# Mutating a minibinder against an AraC effector-binding domain

The target is a bacterial AraC effector-binding domain-containing protein.

Target sequence: MMRVEEIEEKTIYGITTRTKNTDEMNLATAKIGLIWQKFDETVDVDYKGRERVYGVYYNYESDANGEFDVLAGYETSNEKLESVKIEKGKYLVFNKTYKENNDDTRVQAIIETWGKIWEYFSNENSQYKRAYKTDFEYYKNSNEIEIYISIQ

Starting minibinder: EEERFDEEDAEELFEMVDEQMGEFFEEHVDPEEYGRFEKIFNDVIDDIRKNAEGMSPEQIIQFLARFMRTLRRFIYRKKRFREED

A model of the two together, with the target as the first chain:
């Protein structure tokens, strides 16, 4: 499912790193998993109080093939964490619902959603093009993920 | 001149993923869960392989890298929550 949304600026607090996808192919150089592990170990997210986690991609060197920053975080102000601002603007939102308490379908749903994103932006006839400002994964609830792609 | 999928180069990427995730499963997945995670791994890899002919090497890398870290994080979080019981 896909929709366009206007998003206001929003600050996410978390742990950040800079990487590129070729480094992420090798467990010895991969960094994104480490920031999620550190975030999960050091921050107690209040899911019952409706806190949610975000994966934010920003400061792109060029496009997805270059270097970029990634922040693993949540929306609650926290002085001990770094922060990033999700930029105000237009986003193409891809969402996927999967069976609650079925962890197998969650992994598949995330990968399938990024597949739809690739498919859309690879089509020369598509209405929107990626802006590479801030893109983010929003883990909305136990059975739904939304992926926000900044567009021109 | 287009950058095209080279079957030999792409196969090296898939082999690299298979080796690294196999090692990861041996270290981090309990024996009774191994078949389950191996099925998830194989199903997603098959889907990526089907789409690989339309992708550049860089696009294949993006998908494989994302898949590996997504699956690793999922395994790590399951292990952590189970230990809290």
């Amino acid at each position: 499912m896909m929709r366009v949304e206007e998003i206001e600026e929003k600050t996410i607090y978390g742990i950040t790193t800079r990487t590129k996808n070729t480094d992420e192919m090798n467990l010895a150089t991969a960094k994104i998993g480490l920031i999620w592990q550190k975030f999960d170990e050091t921050v107690d997210v209040d899911y019952k109080g409706r806190e949610r986690v975000y994966g934010v991609y920003y400061n792109y060197e060029s496009d997805a093939n270059g270097e970029f920053d990634v922040l693993a975080g949540y929306e609650t102000s926290n002085e001990k964490l770094e922060s990033v601002k999700i930029e105000k603007g237009k986003y193409l939102v891809f969402n996927k619902t999967y069976k609650e308490n079925n962890d197998d379908t969650r992994v598949q749903a995330i990968i399938e959603t990024w597949g739809k994103i690739w498919e859309y932006f690879s089509n020369e006839n598509s209405q929107y093009k990626r802006a590479y400002k801030t893109d983010f994964e929003y883990y909305k609830n136990s059975n739904e993920i939304e992926i926000y792609i900044s567009i021109q | 001149e287009e950058e095209r999928f080279d079957e030999e180069d792409a196969e090296e990427l898939f082999e690299m993923v298979d080796e690294q995730m196999g090692e990861f499963f041996e270290e981090h997945v309990d024996p009774e869960e191994y078949g389950r995670f191996e099925k998830i791994f194989n199903d997603v890899i098959d889907d990526i392989r089907k789409n690989a002919e339309g992708m550049s090497p860089e696009q294949i890398i993006q998908f494989l890298a994302r898949f590996m870290r997504t699956l690793r994080r999922f395994i790590y979080r399951k292990k952590r929550f189970r230990e809290e019981d």

All structures and changes in binding described here come from computation, not measurement.

## Helices 2 and 3 against the target

The first variant is I40E/R66K. The binder's Ile40 rests on target Asp104 and Val107, while its Arg66 hydrogen-bonds to target Tyr57, lies against Ile111 and Trp114, and forms a salt bridge with Glu137. The bottom line is far poorer predicted binding. No reliable placement emerges. Glutamate may be repelled by Asp104, and lysine may not reproduce arginine's network.

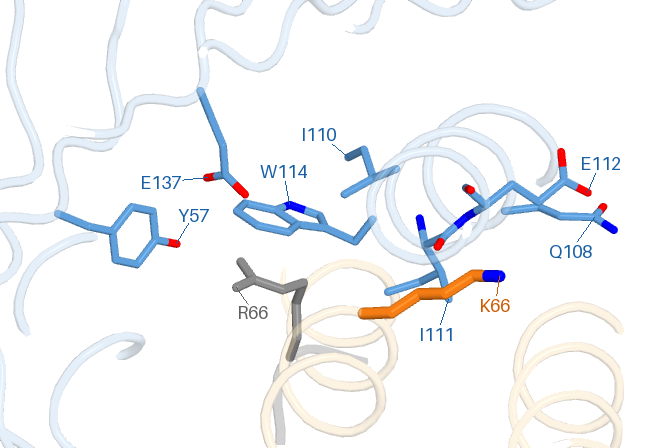
R66K overlaid on the parent's pose near target Tyr57, Trp114 and Glu137, with the old side chain gray, the new one orange and target residues blue. Throughout, dashed lines are the polar contacts of just the one model drawn; only those that persist from model to model count as bonds in the text.

E58K/R80S changes binder Glu58, which touches target Asn65, and Arg80, which touches target Glu41 and hydrogen-bonds to the Asp40 backbone. According to the model, it likely diminishes binding greatly. Lys58 still meets Asn65, but Ser80 only grazes Asp40. Losing arginine's reach may contribute, as may hydrogen bonds lost at binder Gln20 and Gln59.

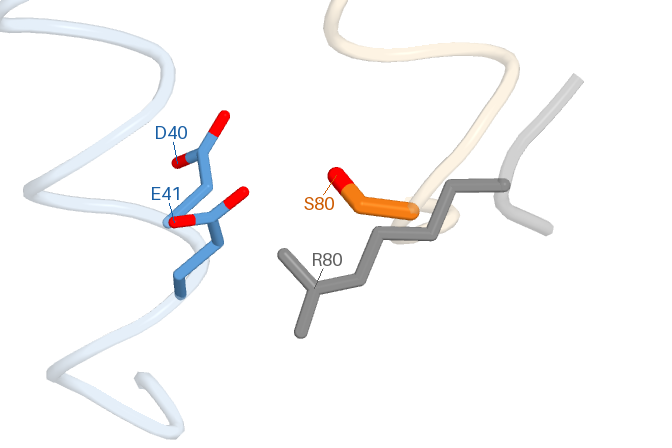
R80S beside target Asp40 and Glu41.

In Q59E/L71V, binder Gln59 starts out resting on and hydrogen-bonding to target Trp118, while Leu71 only brushes target Val107. The variant is predicted to bind about as strongly as the parent sequence, which stays unchanged. Both new residues keep the old contacts, plausibly because glutamate also accepts hydrogen bonds and position 71 is peripheral.

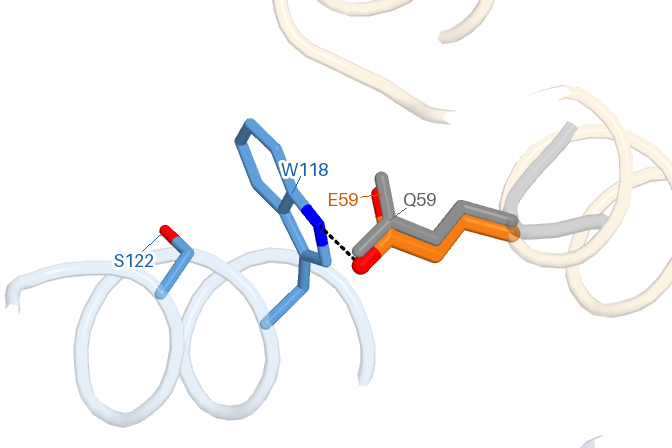
Q59E beside target Trp118 and Ser122.

I40Y/R73L replaces binder Ile40, on target Asp104 and Val107, and Arg73, which lies against target Trp36 and pairs with Asp40. Computed binding afterward is much weaker. The binder shifts, Tyr40 retains only Val107, and Leu73 retains only Trp36. Tyrosine's bulk and the missing salt bridge are both possible causes.

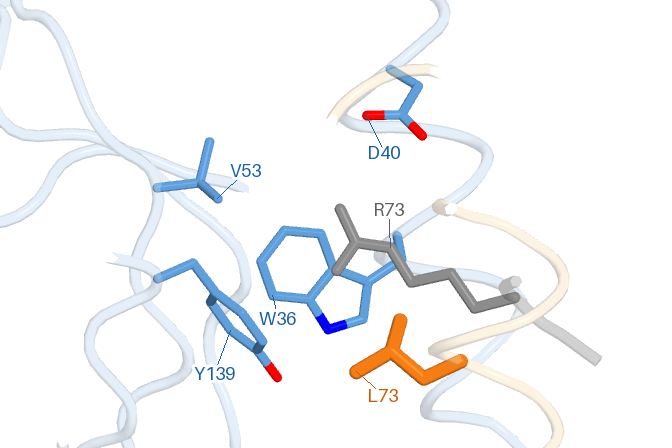
R73L beside target Trp36 and Asp40.

M55W/T70F enlarges the binder's loop residue Met55, next to target Trp118, and its Thr70, against target Val107 and Ile110. Introduce these mutations and you get a steep decline in predicted binding. The model cannot settle on a complex, perhaps because one or both rings lack room.

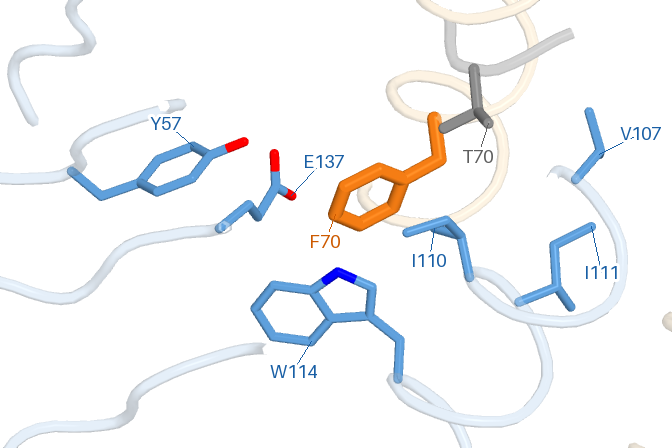
T70F among target Val107, Ile110 and Trp114.

E58P/L64Y alters binder Glu58, beside target Asn65, and Leu64, against target Met25. The modelled verdict is much poorer binding, with no dependable pose. Proline could disturb helix 3, and tyrosine could crowd Met25.

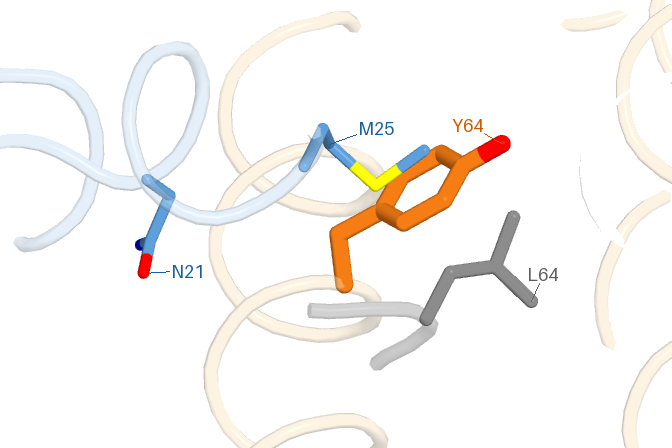
L64Y overlaid on the parent's pose near target Asn21 and Met25.

I40L/T70R changes binder Ile40 and Thr70, which share target Val107 and also touch Asp104 and Ile110, respectively. The model suggests a large loss of binding and finds no convincing arrangement. A long, charged arginine in a nonpolar patch seems the likelier problem, although leucine's different branching may matter too.

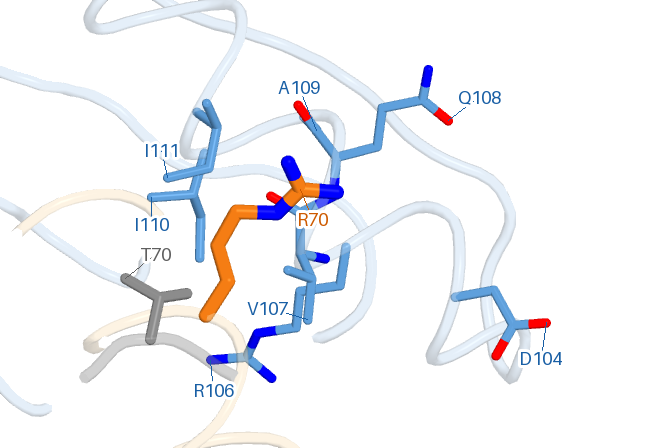
T70R overlaid on the parent's pose near target Val107, Ile110 and Ile111.

## Helix 2 and the loop beyond it

D47R/N51Y replaces binder Asp47, which sits near the like-charged target Glu112, and Asn51, which has no consistent partner. This variant is predicted to bind more strongly and becomes the parent sequence. Arg47 forms a salt bridge with Glu112, and Tyr51 covers target Gly115, Trp118 and Glu119, although binder Arg36 loses its bridge to target Asp104. Relieving repulsion and covering more surface could both help, but their shares cannot be separated.

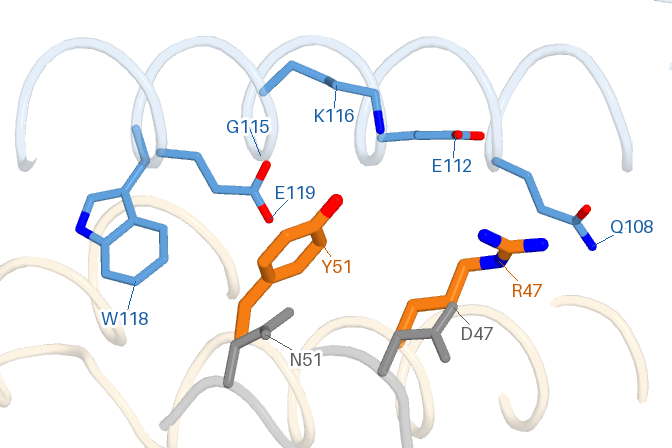
D47R and N51Y beside target Glu112, Gly115, Trp118 and Glu119.

I40N/M55V changes binder Ile40, now resting on target Asp104, and Met55, on target Trp118. Expected binding after these mutations is far weaker, and the binder's placement is uncertain. Asparagine gives up nonpolar surface, while valine may be too short to reach the tryptophan.

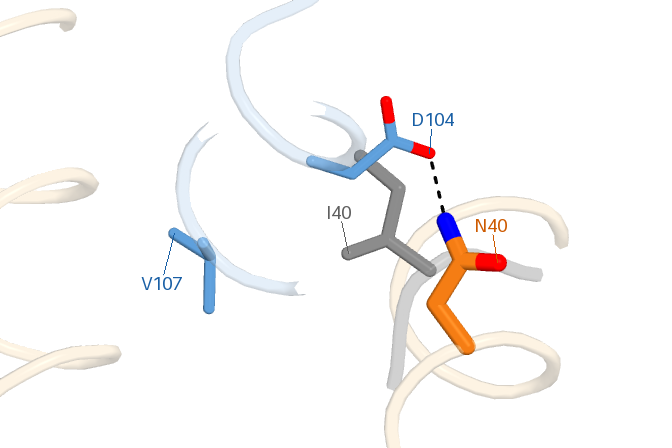
I40N beside target Asp104 and Val107.

D43N/I48A alters binder Asp43, which skims target Gln108, and Ile48, which leans on target Ile111. Make these changes and predicted binding drops sharply. Neither new residue holds a contact, and binder Tyr51 slips off target Trp118. Trimming isoleucine probably leaves a gap in the hydrophobic packing, though that mutation is not tested alone.

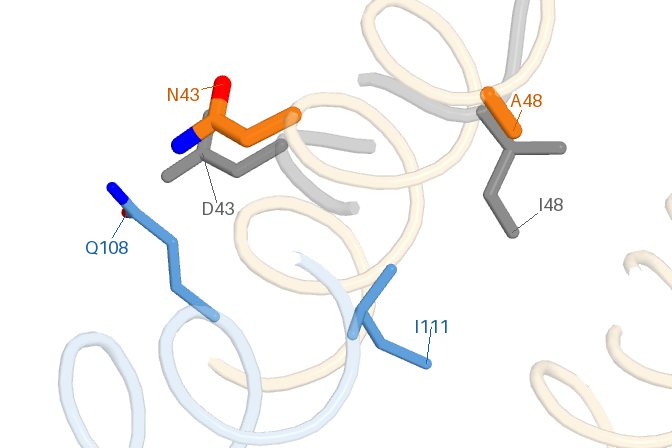
D43N and I48A near target Gln108 and Ile111.

## The face of helix 3

Q62V/R73Q replaces binder Gln62, which touches target Asn21 and hydrogen-bonds to Asn65, and Arg73, the partner of target Trp36 and Asp40. The computed result is poorer binding. Val62 touches target Asn21 and Ala64, and Gln73 keeps Trp36, but the hydrogen bond and salt bridge disappear. As with R73L, staying near Trp36 may not make up for losing the charge.

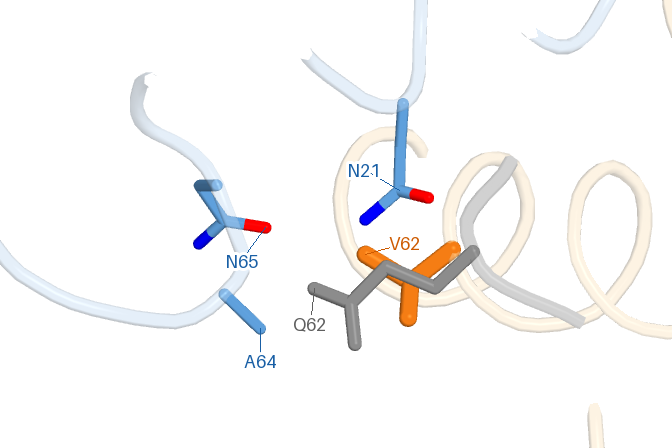
Q62V beside target Asn21, Ala64 and Asn65.

A65Y/M68N changes binder Ala65, against target Glu24 and Met25, and Met68, also against Met25. By the model's account, binding likely suffers greatly, and no trustworthy pose appears. Tyrosine may overfill alanine's space, while asparagine offers Met25 a polar neighbor in place of a greasy one.

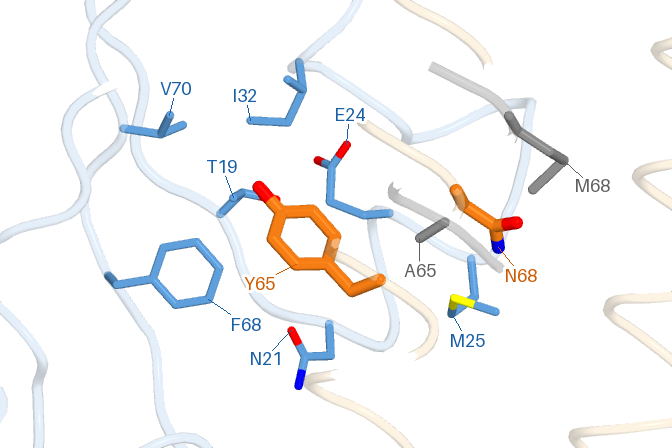
A65Y and M68N near target Asn21, Glu24, Met25 and Ile32.

R47K/F67Y makes conservative changes to binder Arg47, paired with target Glu112, and Phe67, seated on target Val107 and Ile111. The variant is predicted to bind much less strongly than the parent sequence. Both new residues keep those contacts, which therefore do not explain the drop. Burying tyrosine's hydroxyl may be costly, and binder Arg73 also loses its bridge to target Asp40.

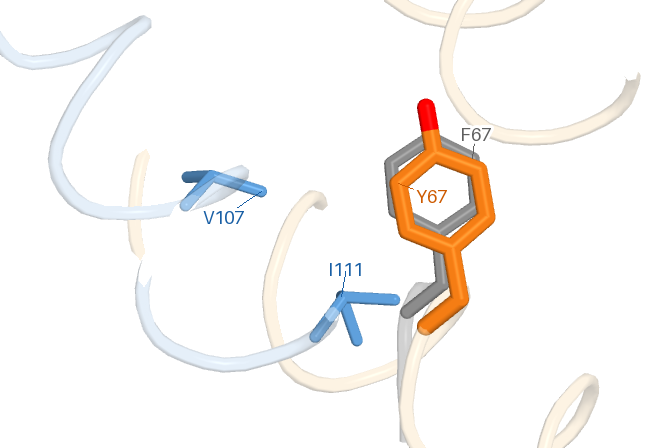
F67Y beside target Val107 and Ile111.

E58Q/R66A alters binder Glu58, next to target Asn65, and Arg66, which engages target Tyr57, Ile111, Trp114 and Glu137. Modelled binding is then far weaker. Gln58 preserves its contact, whereas Ala66 keeps only Trp114. Together with the R66K variant, this suggests that arginine's length and branched, charged tip both matter.

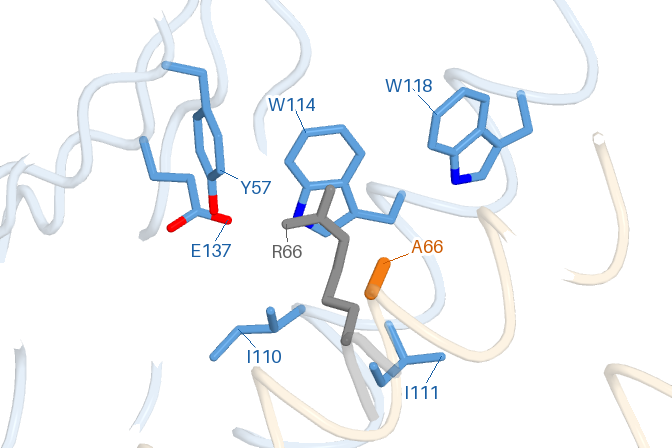
R66A among target Tyr57, Ile111, Trp114 and Glu137.

F67M/L71Q replaces binder Phe67, on target Val107 and Ile111, and Leu71, at the fringe of Val107. Introducing it brings a large predicted decline in binding. Met67 keeps only Ile111, while Gln71 moves against Val107. A flexible chain and a polar amide probably cover this nonpolar patch less well than the phenyl ring does.

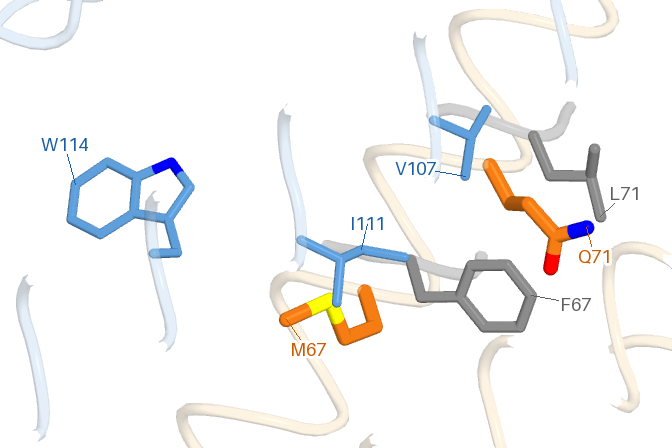
F67M and L71Q near target Val107, Ile111 and Trp114.

R47L/F74V changes binder Arg47, bridged to target Glu112, and Phe74, against target Asp103 and Val107. The bottom line is improved predicted binding, and this variant becomes the parent sequence. Leu47 lies against target Ile111 and Glu112, Val74 touches only Asp103, and binder Arg36 regains its bridge to target Asp104. The Glu112 salt bridge thus appears dispensable. Leucine's packing may compensate, or the smaller valine may let the helices settle.

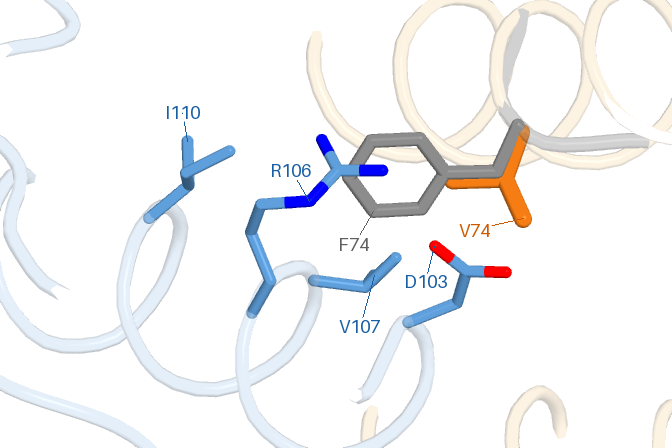
F74V near target Asp103 and Val107.

## Around the target's Met25

Q20E/M68H alters binder Gln20 and Met68. The glutamine, in helix 1, rests on target Leu27 and hydrogen-bonds to the backbones of Met25 and Leu27, while the methionine touches Met25. The model indicates much diminished binding and yields no credible pose. Glutamate lacks glutamine's hydrogen-bond donor, and histidine may suit Met25 poorly.

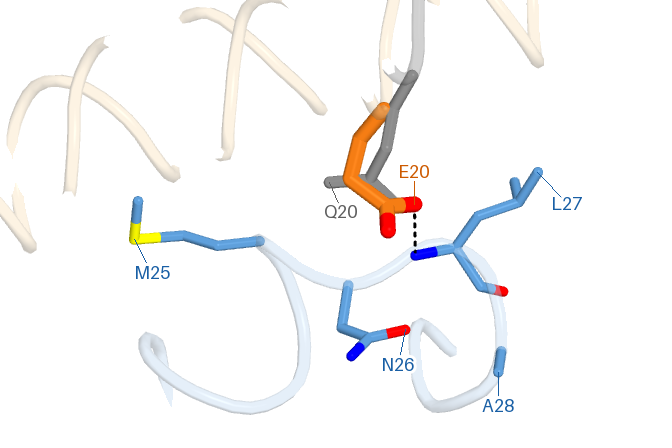
Q20E beside target Met25, Asn26 and Leu27.

Q20E/M21F pairs that same mutation of the backbone-binding Gln20 with one at binder Met21, which has no lasting target contact. The variant is expected to bind less strongly than the parent sequence. Glu20 only skirts target Asn26 and Leu27, and Phe21 gains no partner, so the lost backbone hydrogen bonds are the likely cause. The drop is smaller than with Q20E/M68H, hinting that His68 carries its own cost.

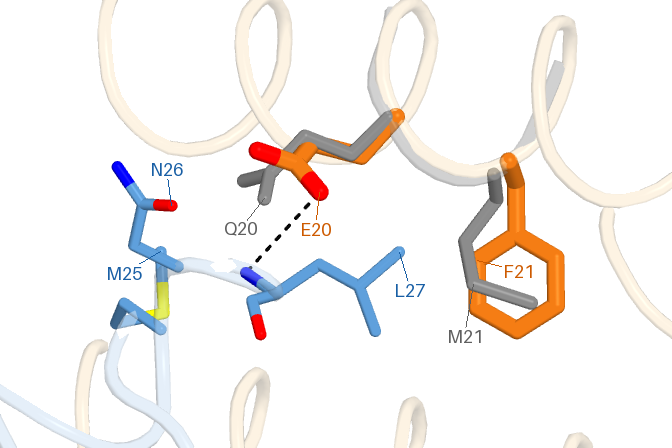
Q20E and M21F near target Met25, Asn26 and Leu27.

I40K/M68H replaces binder Ile40, on target Asp104, and Met68, on target Met25. Predicted binding afterward is far weaker, with no well-defined complex. Lysine might be expected to pair with Asp104, but any such benefit does not offset the loss of these nonpolar side chains.

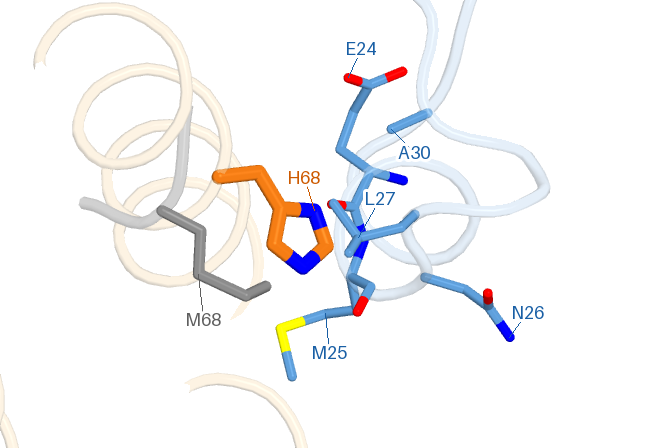
M68H overlaid on the parent's pose near target Glu24, Met25 and Leu27.

## What the target wants from a binder

The best design carries D47L/N51Y/F74V relative to the start. It is predicted to bind far better, through a confidently modelled interface.

Final sequence: EEERFDEEDAEELFEMVDEQMGEFFEEHVDPEEYGRFEKIFNDVIDLIRKYAEGMSPEQIIQFLARFMRTLRRVIYRKKRFREED

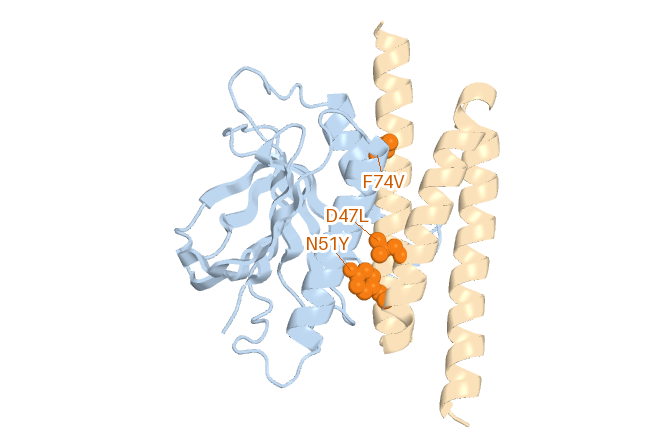
The final complex, with the target pale blue, the binder pale orange and side chains that differ from the start as orange spheres.

The predictions favor well-fitted nonpolar side chains on two patches. Target Met25 is surrounded by binder Leu13, Met16, Val17, Ile61, Leu64, Ala65 and Met68. The target helix bearing Val107, Ile111, Trp114 and Trp118 receives binder Val44, Leu47, Ile48, Met55, Phe63, Phe67 and the small Thr70, with Tyr51 extending the coverage. Binder Ile40 and Val74 sit at its acidic end.

They also favor keeping specific polar anchors: binder Gln20 for the target's Met25 and Leu27 backbone, Gln62 for target Asn65, Arg66 for target Tyr57 and Glu137, and Arg73 and Arg80 for target Asp40. Binder position 59 appears to accept either glutamine or glutamate beside target Trp118.

In the binder, the predictions argue against an acid at position 47, bulky residues at 65 or 70, polar ones at 68, and replacing Ile40, Ile48 or Phe67. Because every variant changes two positions, these preferences remain inferences about individual residues.